# A nanobody against a phage head-tail adaptor

The starting design is a nanobody that lies side-on against a phage head-tail adaptor from an uncultured Clostridium species. All structures and binding outcomes here are computed, and none is measured.

Target sequence: MFLDKVLYFLTEYTEQNRIGNNIKKYSKRKVFCSEKSVGQNQFYQAQMIGLEPAYVLVIRPFEYKNERLVEYNGIMFKILKVFKKSSTELEITLEAVKIGE

Starting nanobody: DVQLVESGGGLVQPGGSLRLSCAASGRTSSINLMGWFRQAPGKEREFVVAITRSLYVLDAVSLEGRFTISRDNAKNTVYLQINSLRPEDTAVYYCASAGKGRVSYKNPRVGYDYWGQGTLVTVSS

In silico complex, binder last:
Amino acid sequence: MFLDKVLYFLTEYTEQNRIGNNIKKYSKRKVFCSEKSVGQNQFYQAQMIGLEPAYVLVIRPFEYKNERLVEYNGIMFKILKVFKKSSTELEITLEAVKIGE
Amino acid sequence: DVQLVESGGGLVQPGGSLRLSCAASGRTSSINLMGWFRQAPGKEREFVVAITRSLYVLDAVSLEGRFTISRDNAKNTVYLQINSLRPEDTAVYYCASAGKGRVSYKNPRVGYDYWGQGTLVTVSS
Repeated sequence: MFLDKVLYFLTEYTEQNRIGNNIKKYSKRKVFCSEKSVGQNQFYQAQMIGLEPAYVLVIRPFEYKNERLVEYNGIMFKILKVFKKSSTELEITLEAVKIGE
Repeated sequence: DVQLVESGGGLVQPGGSLRLSCAASGRTSSINLMGWFRQAPGKEREFVVAITRSLYVLDAVSLEGRFTISRDNAKNTVYLQINSLRPEDTAVYYCASAGKGRVSYKNPRVGYDYWGQGTLVTVSS
């Protein structure tokens, strides 16, 4: 497995501004990953918006600390599922965030 | 053919909020993705946020969650709530739309078929 890409695990926290309103913020943790080819059929462009999932990324299992959000290529995604493929490979399936969830 | 009309731009003080609207008309059934871009003077147009008909959101993390998109499919309208405004948010804000399968996550700046005329947001310093 060749870890040539970068993802950031995101952890949400809240800060209050001067007037007491809560502001949502994110801390980032950098992790190297590889991007798995999506779709067994090249006619299927699974990485197009409106077709799901958005990405499947592969990391070392020890890197995952049960986060729910990932930044990849500057975009925020939620983790749809996590699948341990082997002792050295953990697959993380990303999906765009849906309003109302 | 699709027409997009933005509204809601104006002059606002730092720390303020503004709500932009983009109404689509014409062949609106062909639209899946609607979103917002902005272009500050002397800079390239940059992606802000987009939302699908099924309400999935692509949010640019660099904007720290200050931009919130919503969509009313019955009115073919998307809204952009901009909070905690800063002088660097000063730009012309454009609405754009695309059909399903037209825009990739790898390059969310390309594949939009229709664009509005833009609405100016000015944040005083």

Numbering is sequential along each chain and follows no antibody scheme. In and just beyond CDR2, binder Leu55, Val57, Asp59 and Val61 form backbone-to-backbone hydrogen bonds with target Ile99, Val97, Met76 and Gly74, respectively. In CDR3, Tyr105 lies on a largely hydrophobic target patch around Phe77, and Lys106 forms a salt bridge with target Glu35. Binder Phe47 and Pro108 both rest against target Ile75.

## Candidate 1

Is Tyr56→Asn predicted to weaken the interaction between binder and target? Yes, greatly. In the starting design, this CDR2 tyrosine lies against target Ala96 and Lys98. With asparagine, the binder cannot be placed reliably, which suggests that a small amide is a poor substitute for the broad ring. Tyr56 stays.

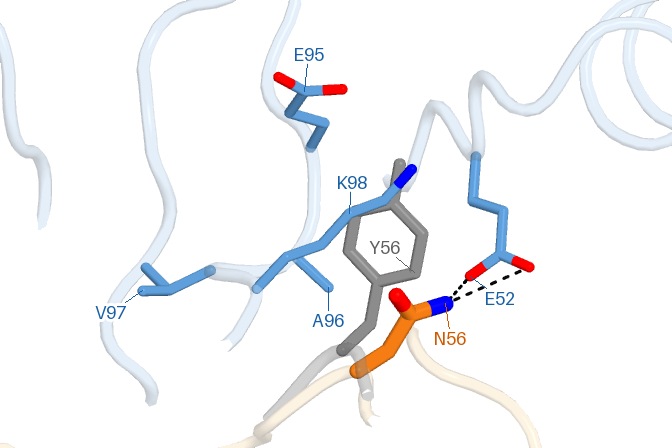
Tyr56→Asn near target Glu52, Ala96 and Lys98, with the old side chain gray, the new one orange and target residues blue. Each close-up shows one of several predicted models, with close polar atoms joined by dashes; the text goes by what most predictions agree on, which may be fewer bonds.

## Candidate 2

Does Val103→Ser leave predicted binding unchanged? Yes, essentially. Neither side chain at this CDR3 position touches the target consistently. The binder shifts, its Leu58 gaining target Phe77 and Ala96 while its Tyr105 loses target Ile49 and Phe77, changes that may offset each other. The replacement is not kept.

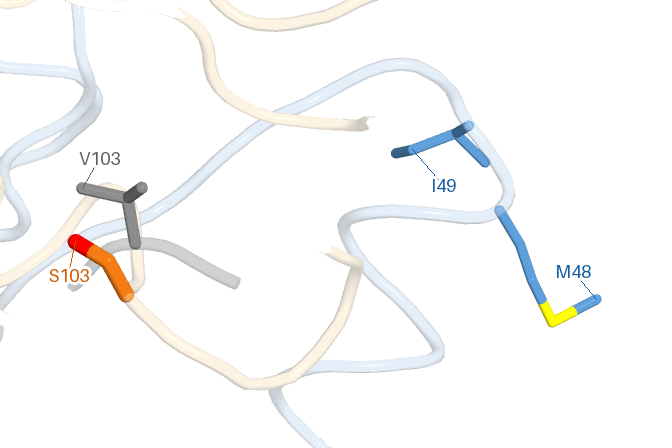
Val103→Ser, shown with target Met48 and Ile49.

## Candidate 3

Is the Leu33→Asp variant predicted to strengthen or weaken binding? It is predicted to weaken it. Leu33 in CDR1 has no stable target contact, yet the variant yields no dependable binding arrangement. The contacts do not explain the loss, and leucine stays.

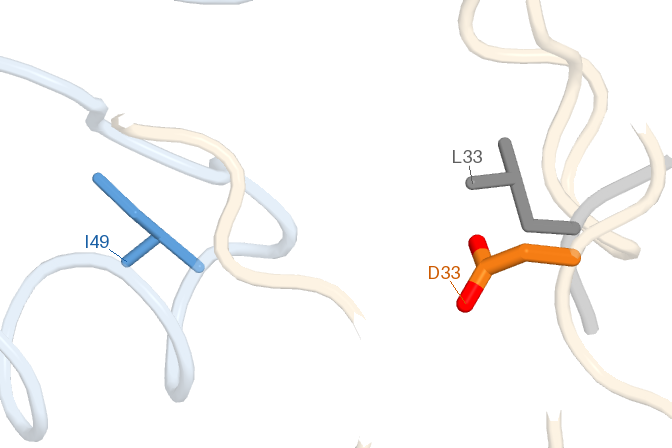
Leu33→Asp, shown with target Ile49.

## Candidate 4

Should Pro108→Val go into the affinity-maturation round? Yes; it is predicted to boost binding. Both residues at this CDR3 position lean on target Ile75. Branched valine may fit that hydrophobic side chain better, or removing the proline ring may let the loop settle. This variant becomes the parent sequence, the best design so far and the basis for comparison.

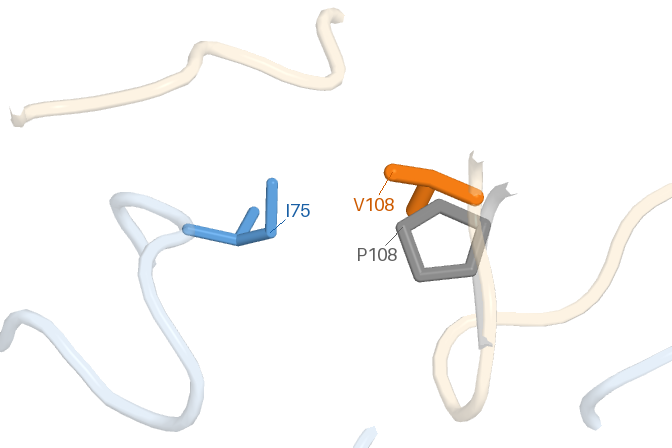
Pro108→Val beside target Ile75.

## Candidate 5

Does Ser104→Thr weaken the modelled interaction? No, it is essentially unaffected. Ser104 in CDR3 touches target Ala46, whereas threonine finds no lasting partner, so that contact seems to matter little. The parent sequence stands.

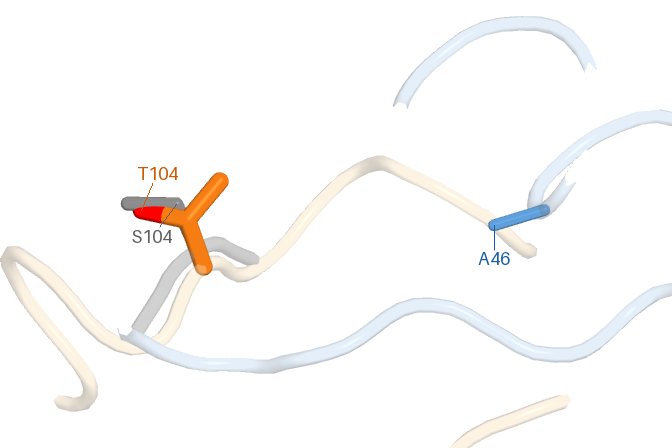
Ser104→Thr, shown with target Ala46.

## Candidate 6

Does Asp59→Ile/Tyr105→Met leave predicted binding unchanged? No, it goes up. Binder Ile59 preserves the backbone bond to target Met76 while removing a charge. Binder Met105 retains the tyrosine's contacts with target Ile49, Ala54 and Phe77, but trades target Tyr55 and Ala96 for Leu51 and Glu95. Elsewhere, binder Leu58 reaches target Ile75 and Ala96, and binder Glu64 hydrogen-bonds to target Tyr26.

Flexible methionine and uncharged isoleucine could each suit this hydrophobic surface, but their effects cannot be separated. Both enter the parent sequence.

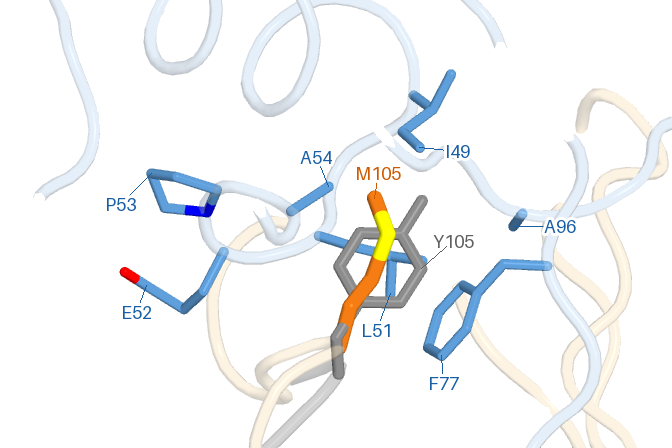
Tyr105→Met among target Ile49, Leu51, Ala54, Phe77 and Ala96.

## Candidate 7

Is Val57→Pro expected to strengthen or weaken binding? It is expected to weaken it sharply. Val57 in CDR2 pairs its backbone with target Val97 and rests against target Ile99. Proline lacks an amide hydrogen and restricts the backbone, which probably disrupts that pairing. No credible complex emerges, and valine stays.

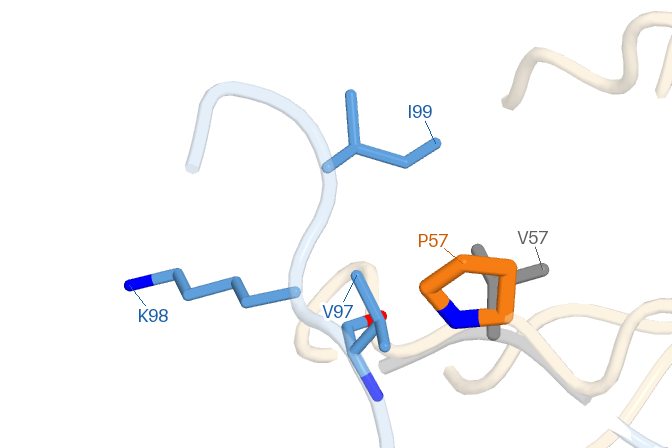
Val57→Pro, shown with target Val97, Lys98 and Ile99.

## Candidate 8

Should Tyr56→Ser go forward for affinity maturation? No; it appears to undermine predicted binding. In the parent sequence, Tyr56 spreads across target Ile49, Glu95, Ala96 and Lys98. Serine only grazes target Ala96, Val97 and Lys98, and binder Met105 loses target Ile49. As with asparagine, a small polar side chain seems unable to cover this surface.

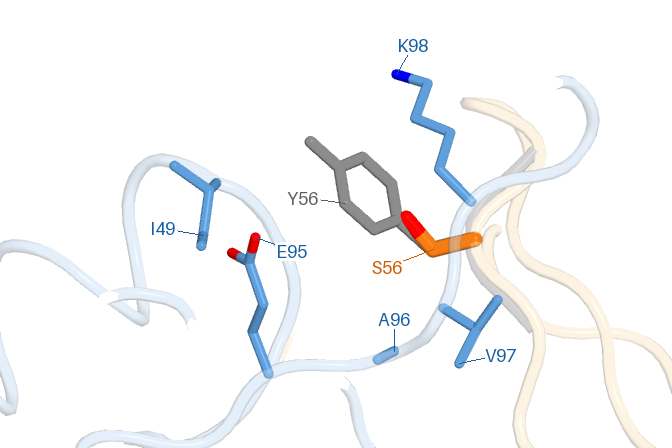
Tyr56→Ser near target Ile49, Glu95, Ala96 and Lys98.

## Candidate 9

Does Ser104→Ala weaken the computed interaction? No, it stays about the same. Binder Ser104 now only brushes target Glu52 and Pro53, and alanine makes no persistent contact, so the hydroxyl looks dispensable. The binder moves, its Arg109 gaining target Asn73 and Ile75 as its Met105 leaves target Ile49 and Phe77. Serine is retained.

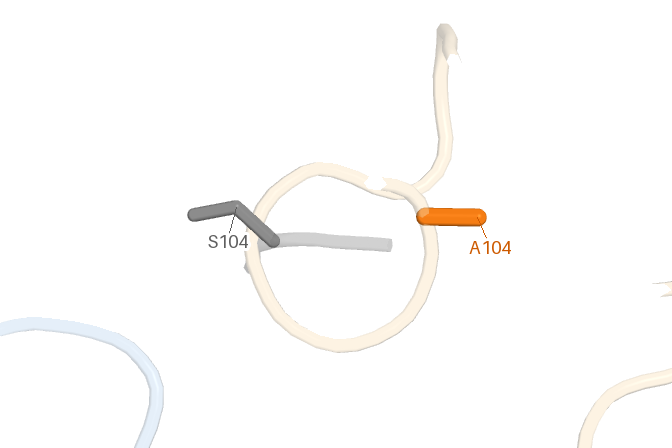
Ser104→Ala with the old binder laid onto the new pose and no target residue close enough to draw.

## Candidate 10

Does Leu33→Arg/Ile59→Tyr leave predicted binding unchanged? No, it falls steeply. Binder Leu33 by now touches target Leu51, a hydrophobic contact that arginine gives up. Binder Tyr59 keeps the backbone bond to target Met76. The nanobody shifts and, despite some new contacts, loses those from its Glu64 to target Tyr26 and from its Met105 to target Ile49 and Phe77.

Charge at position 33 may be unwelcome, as the aspartate variant also suggests, but the bulky tyrosine could equally be responsible. Neither replacement is kept.

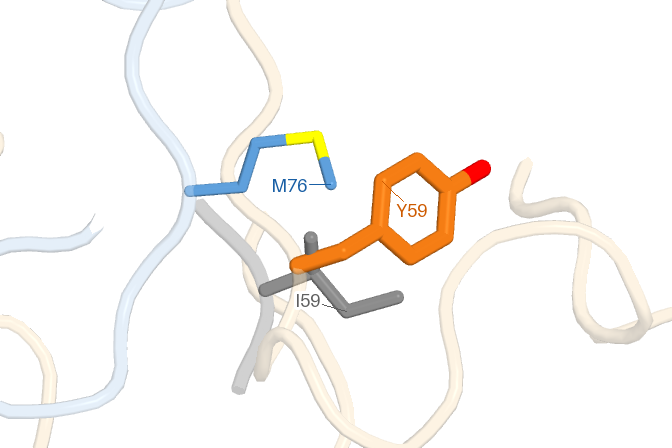
Ile59→Tyr beside target Met76.

## Candidate 11

Is the Thr52→Gly variant predicted to bind more strongly or more weakly? More weakly. Thr52 in CDR2 sits against target Leu51, and glycine has no side chain to fill that space. Binder Met105 also loses target Ile49. Lost packing, perhaps with a looser loop, seems to outweigh gains such as the salt bridge from binder Lys106 to target Glu35. Threonine stays.

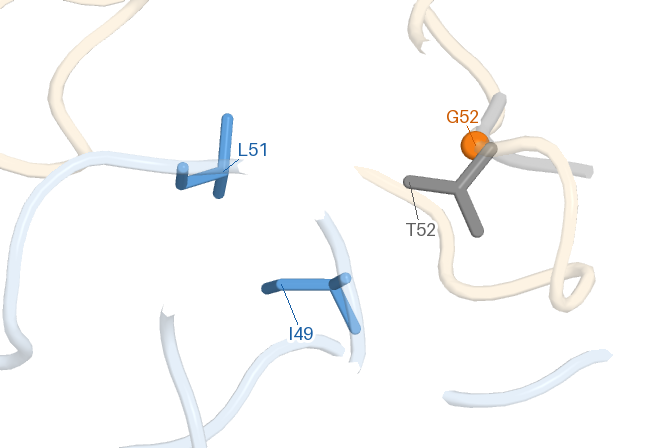
Thr52→Gly, shown with target Ile49 and Leu51.

## Candidate 12

Should Ser104→Met go into the affinity-maturation round? It is optional; predicted binding seems unaffected. Where serine skims target Glu52 and Pro53, the longer methionine finds no stable hold. The binder shifts and exchanges contacts elsewhere, but this position again looks tolerant. The parent sequence is unchanged.

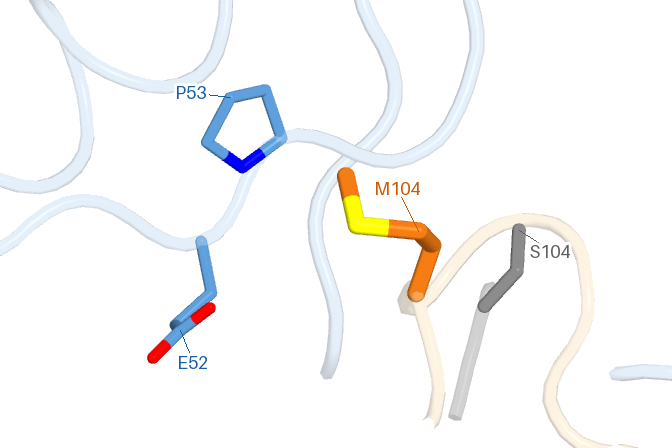
Ser104→Met, shown with target Glu52 and Pro53.

## Candidate 13

Does Val103→Leu weaken the modelled interaction? No, it is predicted to tighten. Binder Val103 is only in glancing contact with target Leu51 and Glu52, and leucine has no consistent partner, so direct packing does not explain the gain.

As the binder repositions, its Tyr56 meets target Glu52, its Lys106 forms a salt bridge with target Glu35, and its Asn107 backbone bonds to target Tyr55. Its Met105 leaves target Ile49 and Phe77. Leucine may act by reshaping CDR3, though similar shifts occur in candidates that bring no improvement. Leu103 joins the parent sequence.

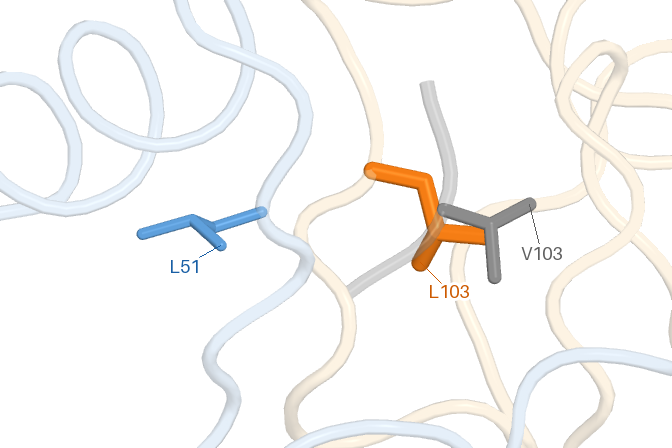
Val103→Leu, shown with target Leu51.

## Candidate 14

Does Arg109→Leu leave computed binding unchanged? No, it goes down. Arg109 in CDR3 hydrogen-bonds to the backbone of target Asn73 and lies along target Ile75. Leucine keeps the hydrophobic contact, but its side chain cannot donate that bond. Binder Asn107 also loses target Tyr55, and binder Val108 loses target Ile75, suggesting that arginine steadies this stretch of loop. It is retained.

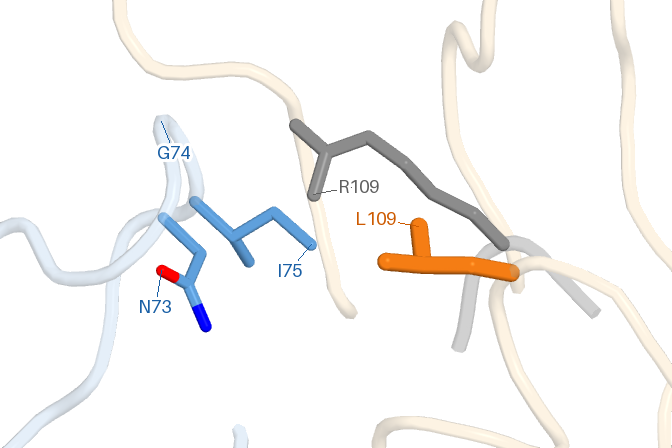
Arg109→Leu beside target Asn73, Gly74 and Ile75.

## Candidate 15

Is Leu55→Glu predicted to strengthen or weaken binding? Neither; predicted binding stays about the same. This CDR2 position keeps its backbone bond to target Ile99, which may be why it tolerates a charge. Glutamate also rests against that isoleucine, and the backbone of binder Ser54 bonds to target Lys98, without evident benefit. Leucine stays.

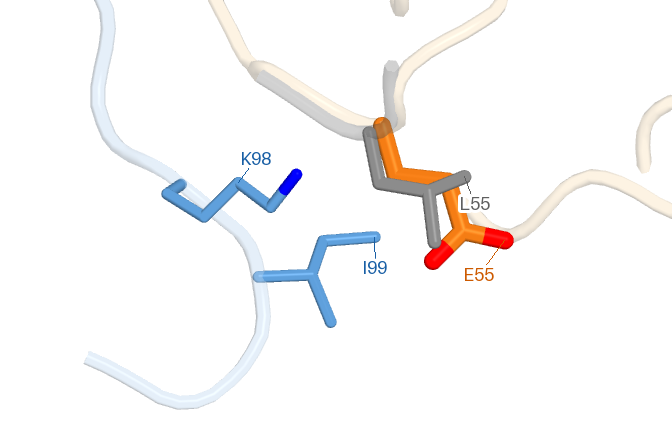
Leu55→Glu beside target Lys98 and Ile99.

## Candidate 16

Should Tyr56→Pro go forward for affinity maturation? No; it is predicted to undermine binding severely. Binder Tyr56 now hydrogen-bonds to the backbone of target Gly50 and covers target Glu52, Ala96 and Lys98. The proline variant has no trustworthy placement, plausibly because it removes the aromatic ring and distorts the backbone pairing on either side.

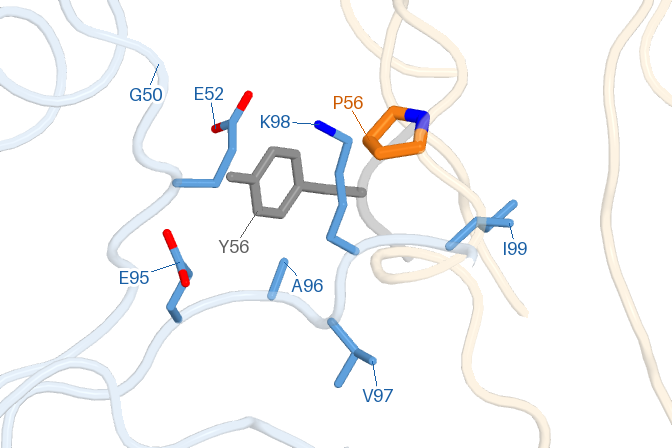
Tyr56→Pro with the variant laid onto the earlier design's pose, near target Gly50, Glu52, Ala96 and Lys98.

## The resulting design

The best design is candidate 13, which carries Asp59→Ile/Val103→Leu/Tyr105→Met/Pro108→Val. It is predicted to bind far better than the starting design, and its interface is modelled with confidence.

Final sequence: DVQLVESGGGLVQPGGSLRLSCAASGRTSSINLMGWFRQAPGKEREFVVAITRSLYVLIAVSLEGRFTISRDNAKNTVYLQINSLRPEDTAVYYCASAGKGRLSMKNVRVGYDYWGQGTLVTVSS

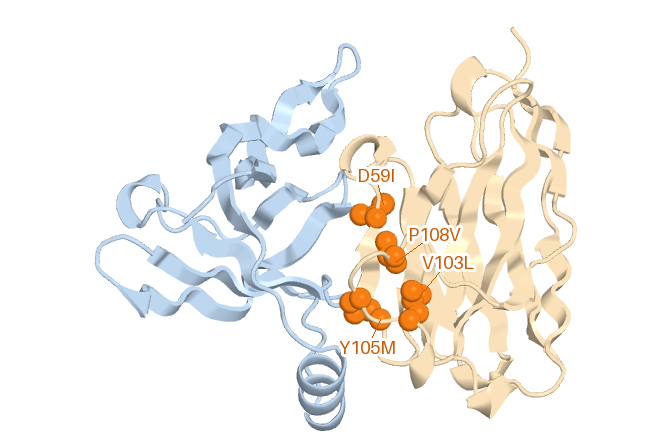
The whole final complex, with the target pale blue, the binder pale orange and side chains that differ from the start as orange spheres.

## What does this target want from a binder?

The predictions favor a binder whose positions 55, 57, 59 and 61 pair with the target backbone, with a broad side chain at 56, where tyrosine beats every alternative tried. They also favor hydrophobic cover for target Ile75, supplied by binder Phe47, Leu58, Val61 and Val108. Around this core, binder Arg109 bonds to the backbone of target Asn73, while binder Glu64 and Lys106 meet the opposite charges of target Lys24 and Glu35.

In the binder, Ile59 and Met105 are favored as a pair, and Leu103 seems to help indirectly. Position 104 tolerates every replacement tried, and 55 accepts glutamate. The predictions argue against proline at 56 or 57, small polar residues at 56, glycine at 52, leucine at 109 and, more tentatively, any charge at 33.